A nanobody against the helical face of SdhE

A leucine, set just along the helix from a lysine and a glutamate, gives this site on the alphaproteobacterial FAD assembly factor SdhE its character: a hydrophobic patch edged with charge. The binder is a 125-residue nanobody, and both chains are numbered sequentially. All the structures and binding effects described here are computed, and none has been measured.

Target: MNDEITNLKKIIRYRSLYSGTKETDIIYKRIIIDKLDNLNKEELLLLSSLFNEISDNVIFNFLTKKSKPSIKYQDLINKLINET

Starting nanobody: DVQLVESGGGLVQPGGSLRLSCAASGRTFSYLPMGWFRQAPGKAREFVVAIKLSGITYDAVSLEGRFTISRDNAKNTVYLQINSLRPEDTAVYYCASGVIYPTRDGSESFYWLYWGQGTLVTVSS

Here is the predicted structure of the unmutated complex.
Amino acid sequence: MNDEITNLKKIIRYRSLYSGTKETDIIYKRIIIDKLDNLNKEELLLLSSLFNEISDNVIFNFLTKKSKPSIKYQDLINKLINET
Amino acid sequence: DVQLVESGGGLVQPGGSLRLSCAASGRTFSYLPMGWFRQAPGKAREFVVAIKLSGITYDAVSLEGRFTISRDNAKNTVYLQINSLRPEDTAVYYCASGVIYPTRDGSESFYWLYWGQGTLVTVSS
């Protein structure tokens, strides 16, 4: 149980650090990595799906409000952007 | 949590075909990859096939394309079609779900979180 959430956070953290550009890495750290402990298991699974389905360039545009995500991801993205 | 329940196992003759089903419960099915594993008596659990939400599939090379995965998102169900069955295909088949992440060399890896109880397939004449 704790191992599952811990492993999910490790997977997401690893993916976020190796996005391919410095600009994306900075945004991923501030908006995603620093907020991982605020996410529940379902949100972590959905975030993993986001990384699996959507390219870093498109995710970056969601996080910087340059484009709007689909309904599936809207609540997650809004939580990440609007939280401390 | 995701609960996975396999069905469709049974006794089949060599050269035959069989279709296994895996019913998934829970909200997360709609965004998780799904896969099939098998475990023959006395052997380690073996990857068979996986499918992403996008429909992209991953097959174990050693199984020569005899195993086809598909998913029906409206029914929260994944299927395994097994063709040209051989005695060495005798195993307990497990449905699994988890997450995908990229590895350093640009390939993808799976972390399998959820497992069904399995369904037995026996291939004998």

At the outset, the nanobody's CDR1 lies over target Leu45, Leu46 and Ser49, while CDR3 reaches across to target Leu8 and Ile11. Binder Asp1 and Arg27 form salt bridges with target Lys41 and Glu42, respectively. Each trial modifies the running best, initially this design, and its changes are carried forward only if predicted affinity increases. Changes always refer to nanobody residues.

1. Ser30→Leu and Leu32→Val in CDR1, with Tyr111→Asp in CDR3, decrease predicted affinity. Ser30 only grazes target Lys72, but Leu32 rests on target Leu45, and Tyr111 covers target Asn7 and Ile11 while hydrogen-bonding to the asparagine. The variant cannot be placed reliably. Lost hydrophobic cover is a plausible cause, though the changes cannot be separated.

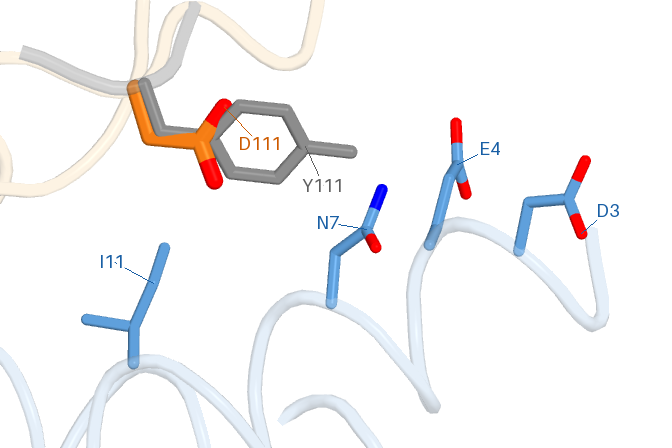
Tyr111→Asp laid onto the earlier pose near target Asn7 and Ile11, with the old side chain gray, the new one orange and target residues blue. Only one of the repeated predictions is pictured each time, with dashes for its possible hydrogen bonds; some don't hold up in repeat predictions, and the text doesn't count them.

2. With Ile56→Thr in CDR2 and Ile100→Val and Arg104→Pro in CDR3, predicted affinity increases. Position 56 has no stable contact either way, and Val100 lies against target Asn52 as isoleucine did. Pro104 settles onto target Tyr14, which arginine only brushed. Proline stacks well on aromatic rings and may stiffen the loop, but the credit belongs to the set, which becomes the running best.

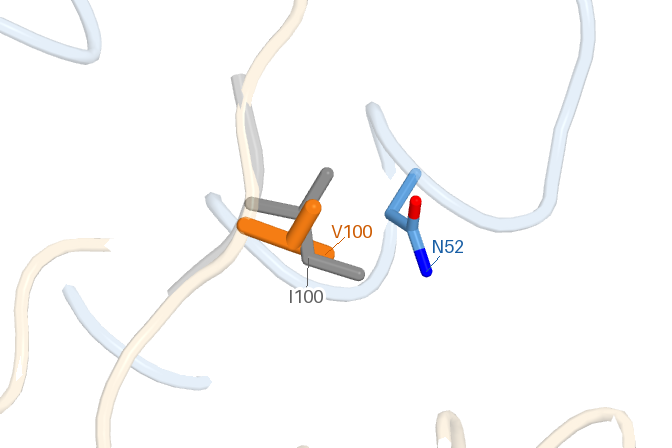
Ile100→Val beside target Asn52.

3. Thr28→Ile and Tyr31→Phe in CDR1, plus Gly106→Trp in CDR3, bring a large decrease in predicted affinity. In the running best, Thr28 touches target Glu42, Tyr31 lies on target Leu46 and Lys72, and Gly106 skims target Tyr18. No dependable pose emerges. Losing the hydroxyls near charged residues could matter, as could forcing tryptophan into a glycine's space.

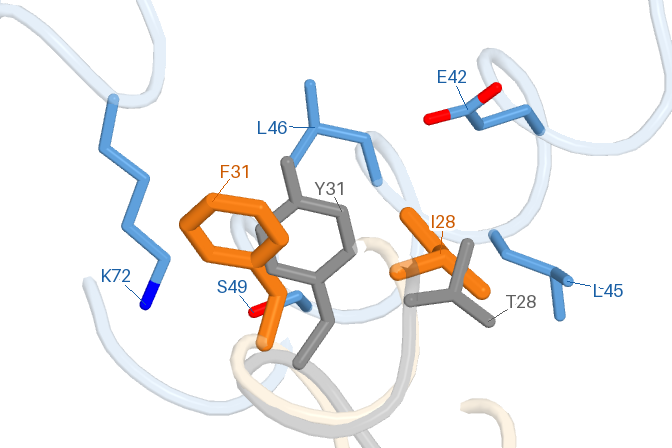
Tyr31→Phe and Thr28→Ile with target Glu42, Leu45, Leu46 and Lys72.

4. Combining Tyr31→Met, Val99→Met and Pro104→Phe decreases predicted affinity sharply. Val99, in CDR3, fits against target Leu8 and Ser48, where a longer side chain may lack room. Tyr31 also gives up the ring that meets target Leu46 and Lys72, and the proline on target Tyr14 goes. The variant's pose is too uncertain to show which matters.

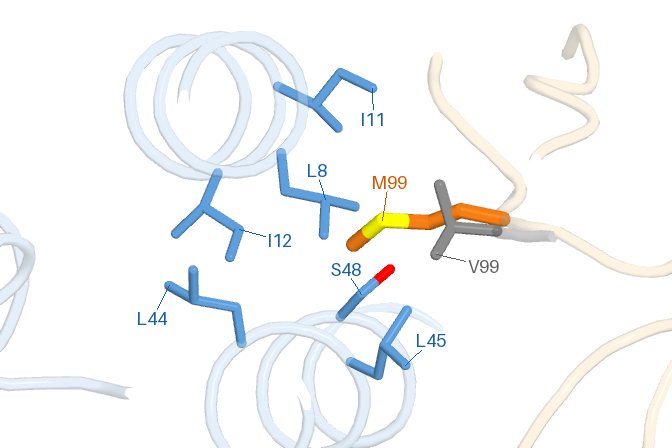
Val99→Met laid onto the earlier pose among target Leu8, Ile11, Leu45 and Ser48.

5. For Leu53→Ile in CDR2, with Val99→Thr and Val100→Ile, predicted affinity decreases. Ile53 makes firmer contact with target Glu53, Thr99 hydrogen-bonds to target Ser48, and Ile100 forms a backbone hydrogen bond with target Asn52. Binder Pro102 also reaches target Tyr14. Position 99 no longer packs against target Leu8, however, so the new polar contacts may not repay the lost hydrophobic one.

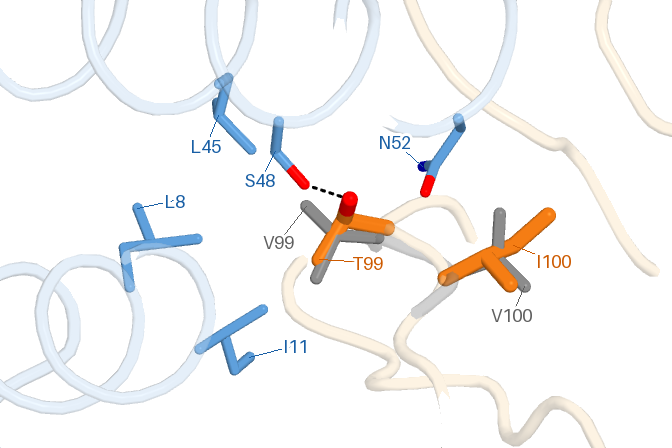
Val99→Thr and Val100→Ile with target Leu8, Ser48 and Asn52.

6. Pro33→Ala, Tyr58→Asp and Ser109→Gly, one in each CDR, increase predicted affinity. None holds a steady target contact before or after. Elsewhere in the binder, Ser30 gains a backbone hydrogen bond with target Lys72 and Leu53 meets target Ser49, while Val100 and Leu113 lose their packing on target Asn52 and Leu8, respectively. The effect is presumably indirect, through loop shape, and all three changes are kept.

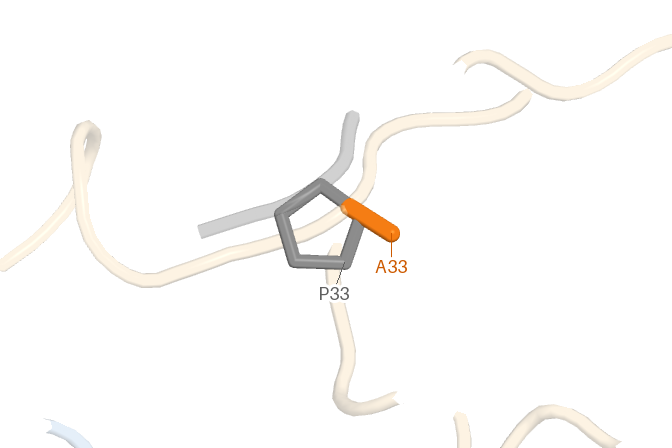
Pro33→Ala, with no target residue near enough to draw.

7. Pro104→Trp, on its own, decreases predicted affinity. Proline now only brushes target Tyr14, and tryptophan gets no more purchase on it. The contacts do not explain the decrease, although proline's restraint of the CDR3 backbone may be useful.

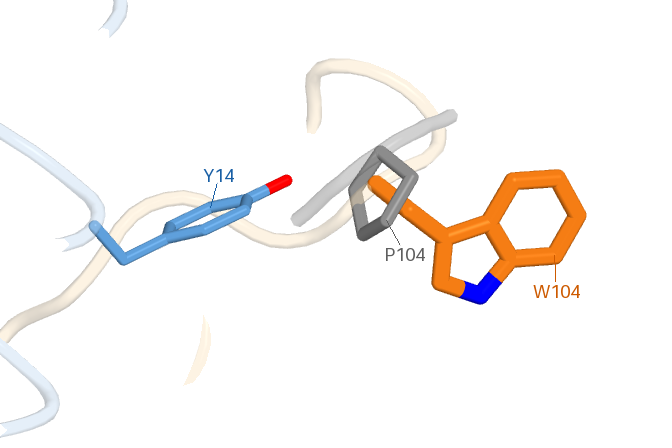
Pro104→Trp beside target Tyr14.

8. With Arg27→Asp, Tyr31→Asp and Leu53→Arg, predicted affinity decreases steeply. Arg27 pairs with target Glu42, which an aspartate would be expected to repel. Asp31 would put a charge where the ring covers target Leu45 and Leu46, and Arg53 replaces a leucine lying on target Ser49 and Glu53. No reliable pose is found to test these explanations.

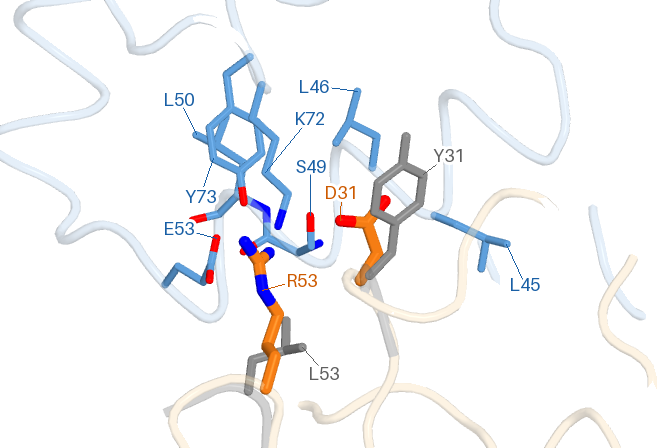
Tyr31→Asp and Leu53→Arg laid onto the earlier pose near target Leu46, Ser49, Glu53 and Lys72.

9. A single CDR1 change, Met34→Thr, increases predicted affinity. Neither side chain has a lasting target contact, and binder Ser30 loses its backbone hydrogen bond with target Lys72, so the contacts offer no explanation. This position usually points into the nanobody core and might adjust how CDR1 sits. Thr34 joins the running best.

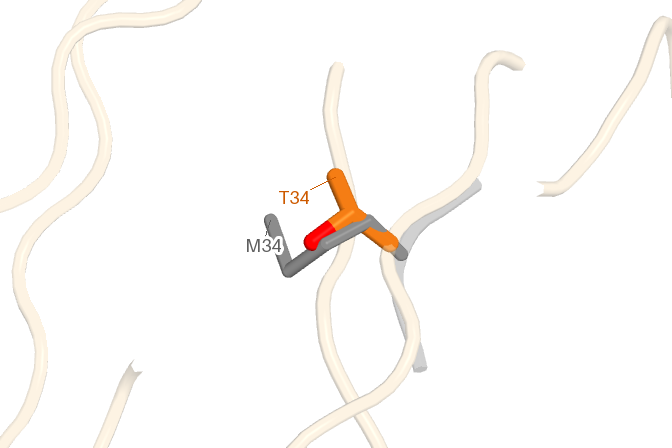
Met34→Thr, with no target residue within drawing range.

10. Tyr31→Glu alone produces a large decrease in predicted affinity. The tyrosine spans target Leu45, Leu46 and Lys72, and without it the complex has no trustworthy pose. Glutamate could in principle pair with the lysine, but it seems a poor substitute for a broad ring over leucines.

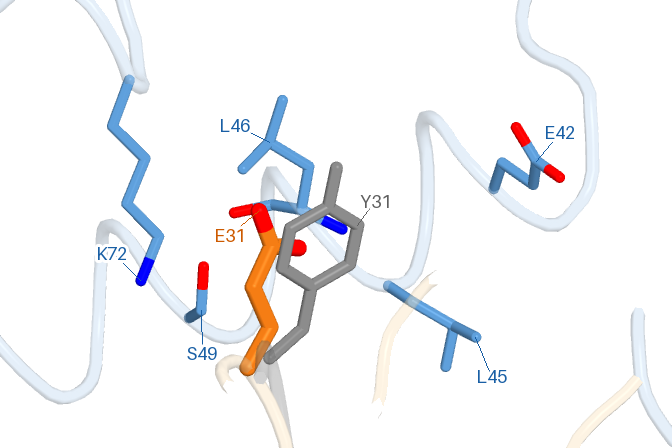
Tyr31→Glu laid onto the earlier pose near target Leu45, Leu46 and Lys72.

11. Leu53→Val, Tyr111→Phe and Leu113→Phe together decrease predicted affinity substantially. Val53 adds packing and a backbone hydrogen bond at target Asn52, which binder Ser54 and Val100 also engage, and Phe113 reaches target Leu8 as well as Glu4. Phe111 stays on target Asn7 and Ile11 but loses the hydrogen bond to Asn7 and its contact with Leu8. Those losses may outweigh the additions, though no change is isolated.

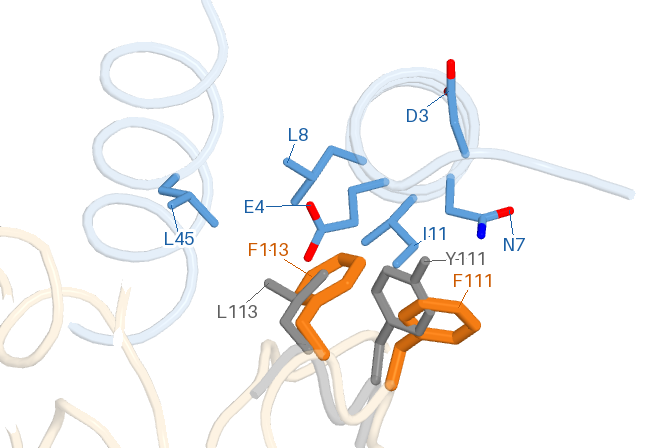
Tyr111→Phe and Leu113→Phe with target Glu4, Asn7, Leu8 and Ile11.

12. After Val99→Trp, Thr103→Leu and Leu113→Asn, all in CDR3, predicted affinity decreases greatly. Thr103 has only a glancing contact with target Tyr14, while Leu113 rests on target Glu4 and Val99 on target Leu8 and Ser48. The variant finds no convincing placement. Crowding by tryptophan at position 99 would be consistent with the methionine trial.

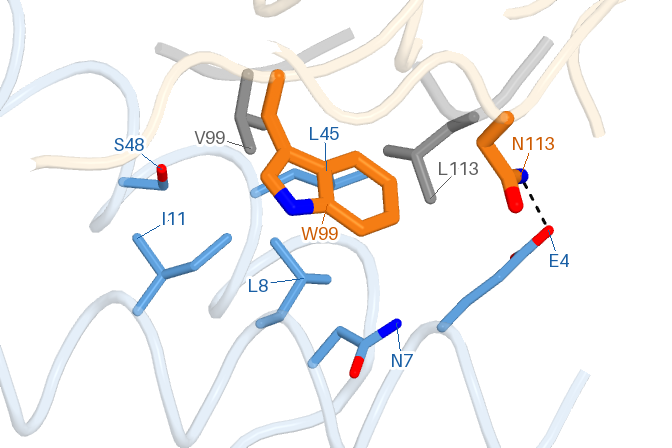
Val99→Trp and Leu113→Asn with target Glu4, Leu8, Leu45 and Ser48.

13. Tyr31→Arg, Leu53→Phe and Leu113→Asn give a large decrease in predicted affinity. Arginine would bring positive charge toward target Lys72 in place of the ring over Leu45 and Leu46. The binder also loses its leucines against target Ser49 and Glu53 and against target Glu4. With the pose unresolved, their separate effects are unknown.

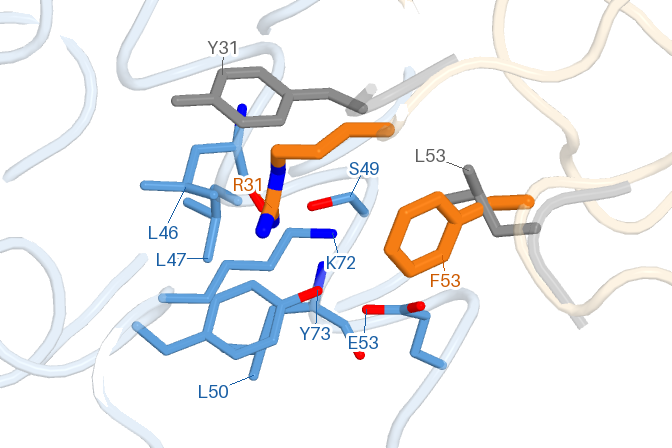
Tyr31→Arg and Leu53→Phe laid onto the earlier pose near target Leu46, Ser49, Glu53 and Lys72.

14. With Thr28→Ile, Tyr31→Ser and, at the end of CDR3, Tyr114→Asp, predicted affinity decreases heavily. Thr28 lies on target Glu42 and Leu45, and Tyr114 hydrogen-bonds to target Lys41. Serine keeps a hydroxyl at position 31 but is probably too small to cover the target leucines. No secure pose shows whether Asp114 could pair with the lysine.

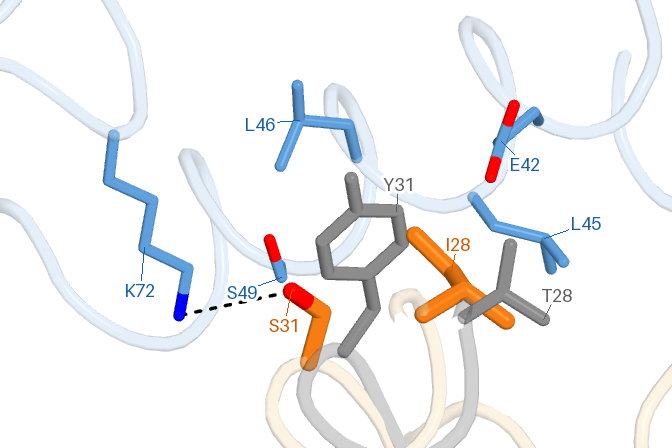
Tyr31→Ser and Thr28→Ile with target Glu42, Leu45, Leu46 and Lys72.

15. Arg27→Lys, Thr28→Lys and Val100→Phe cause a large decrease in predicted affinity. Lys27 keeps the positive charge yet loses the salt bridge, scarcely reaching target Glu42. Lys28 retains threonine's contacts with target Glu42 and Leu45, and binder Tyr31 gains a hydrogen bond to that glutamate. Phe100 leans on target Asn52 without valine's backbone hydrogen bond. Arginine's reach and geometry may matter here beyond its charge.

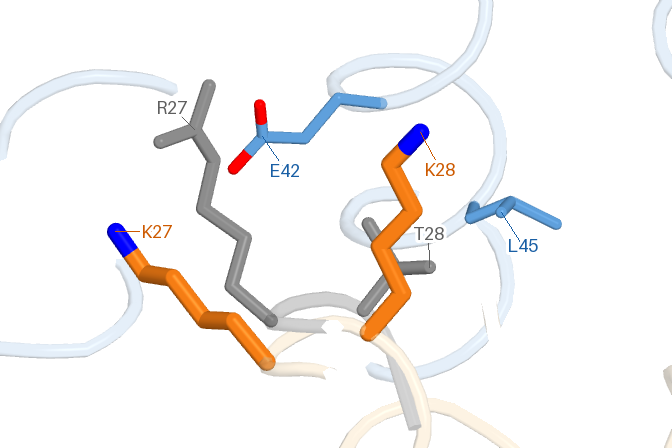
Thr28→Lys and Arg27→Lys with target Glu42 and Leu45.

16. Tyr111→Gln by itself decreases predicted affinity considerably. Glutamine still touches target Ile11 but gives up the packing on Asn7 and Leu8 and the hydrogen bond to Asn7. New packing of binder Val100 on target Asn52 does not compensate. A flexible amide apparently cannot replace a ring that both covers this helix and positions a hydroxyl.

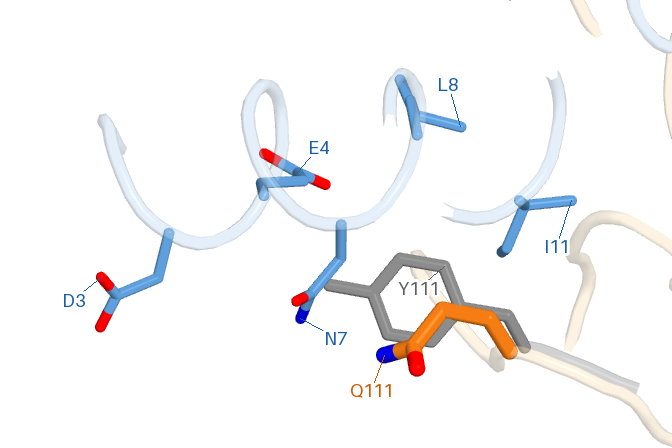
Tyr111→Gln with target Asn7, Leu8 and Ile11.

17. For Val99→Ala, Val100→Ile and Tyr111→Phe, the result is a large decrease in predicted affinity. Alanine hardly reaches target Leu8 and Ser48, and Ile100 trades the backbone hydrogen bond with target Asn52 for packing. Phe111 covers target Glu4, Asn7, Leu8 and Ile11 but cannot hydrogen-bond through its side chain. An underfilled position 99 and the missing hydrogen bonds could all contribute.

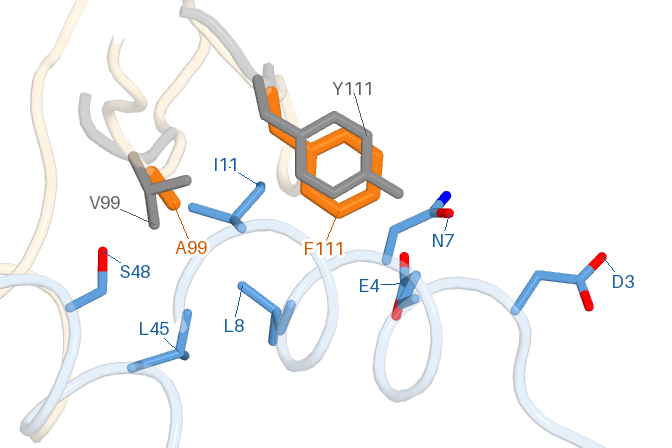
Tyr111→Phe and Val99→Ala with target Asn7, Leu8, Ile11 and Ser48.

18. With Tyr31→Gln as the only change, predicted affinity decreases sharply. The ring on target Leu45, Leu46 and Lys72 is gone, and no credible pose remains. Since neutral glutamine behaves like glutamate, loss of the tyrosine is a likelier explanation than added charge.

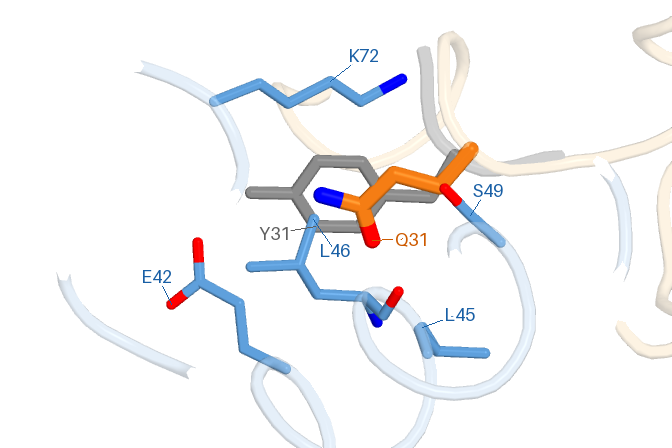
Tyr31→Gln with target Leu45, Leu46 and Lys72.

19. Arg27→Tyr, Tyr31→His and Tyr114→Ile lead to a large decrease in predicted affinity. These remove the groups that form the salt bridge to target Glu42 and the hydrogen bond to target Lys41, and offer the target leucines a smaller, more polar ring. The pose is uncertain, and any of the three could be responsible.

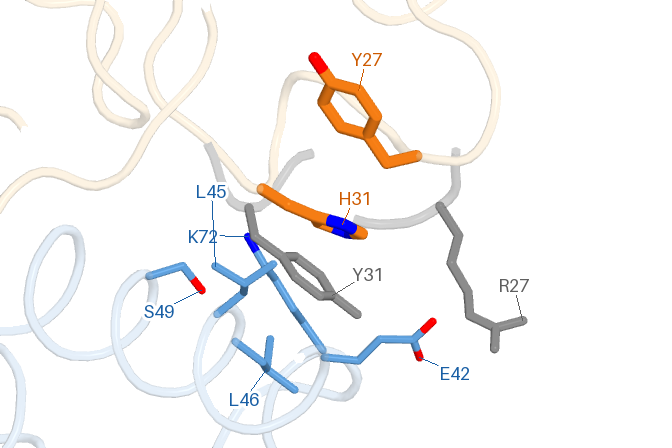
Tyr31→His and Arg27→Tyr laid onto the earlier pose near target Glu42, Leu45 and Leu46.

The best design overall comes from trial 9 and carries Pro33→Ala, Met34→Thr, Ile56→Thr, Tyr58→Asp, Ile100→Val, Arg104→Pro and Ser109→Gly. Its predicted affinity is far higher than the starting design's, though the modelled interface is only moderately confident.

Final nanobody: DVQLVESGGGLVQPGGSLRLSCAASGRTFSYLATGWFRQAPGKAREFVVAIKLSGTTDDAVSLEGRFTISRDNAKNTVYLQINSLRPEDTAVYYCASGVVYPTPDGSEGFYWLYWGQGTLVTVSS

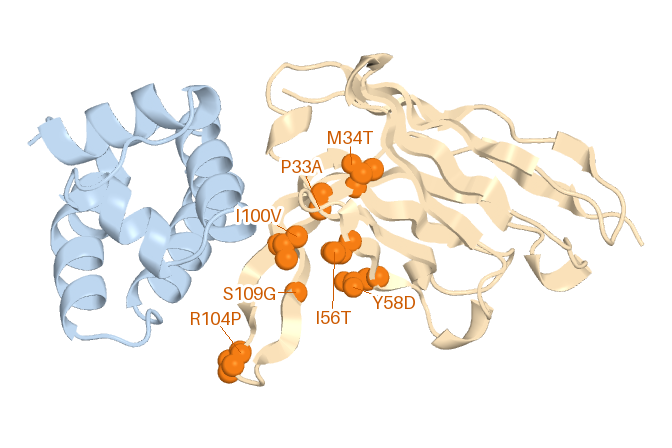
The final complex, target pale blue and nanobody pale orange, with side chains that differ from the start as orange spheres.

For this target, the predictions favor a tyrosine at binder position 31 over target Leu45, Leu46 and Lys72, and another at 111 that covers target Leu8 and Ile11 and hydrogen-bonds to Asn7. Single changes support both. Combined changes suggest a compact hydrophobic valine at 99 against target Leu8 and Ser48, and an arginine at 27 for target Glu42. Around these, binder Asp1 and Tyr114 hold target Lys41, Val100 makes a backbone hydrogen bond with target Asn52, and Thr28, Leu53, Tyr101, Pro102 and Leu113 complete the packing.

The predictions argue against replacing the tyrosines at 31 and 111, even with phenylalanine, although that was tried only alongside other changes. They also disfavor a larger, smaller or more polar residue at 99, and tryptophan for the proline at 104. Added contacts do not reliably help. The predicted gains come mostly from changes to loop residues with little or no target contact, with the central side chains left in place.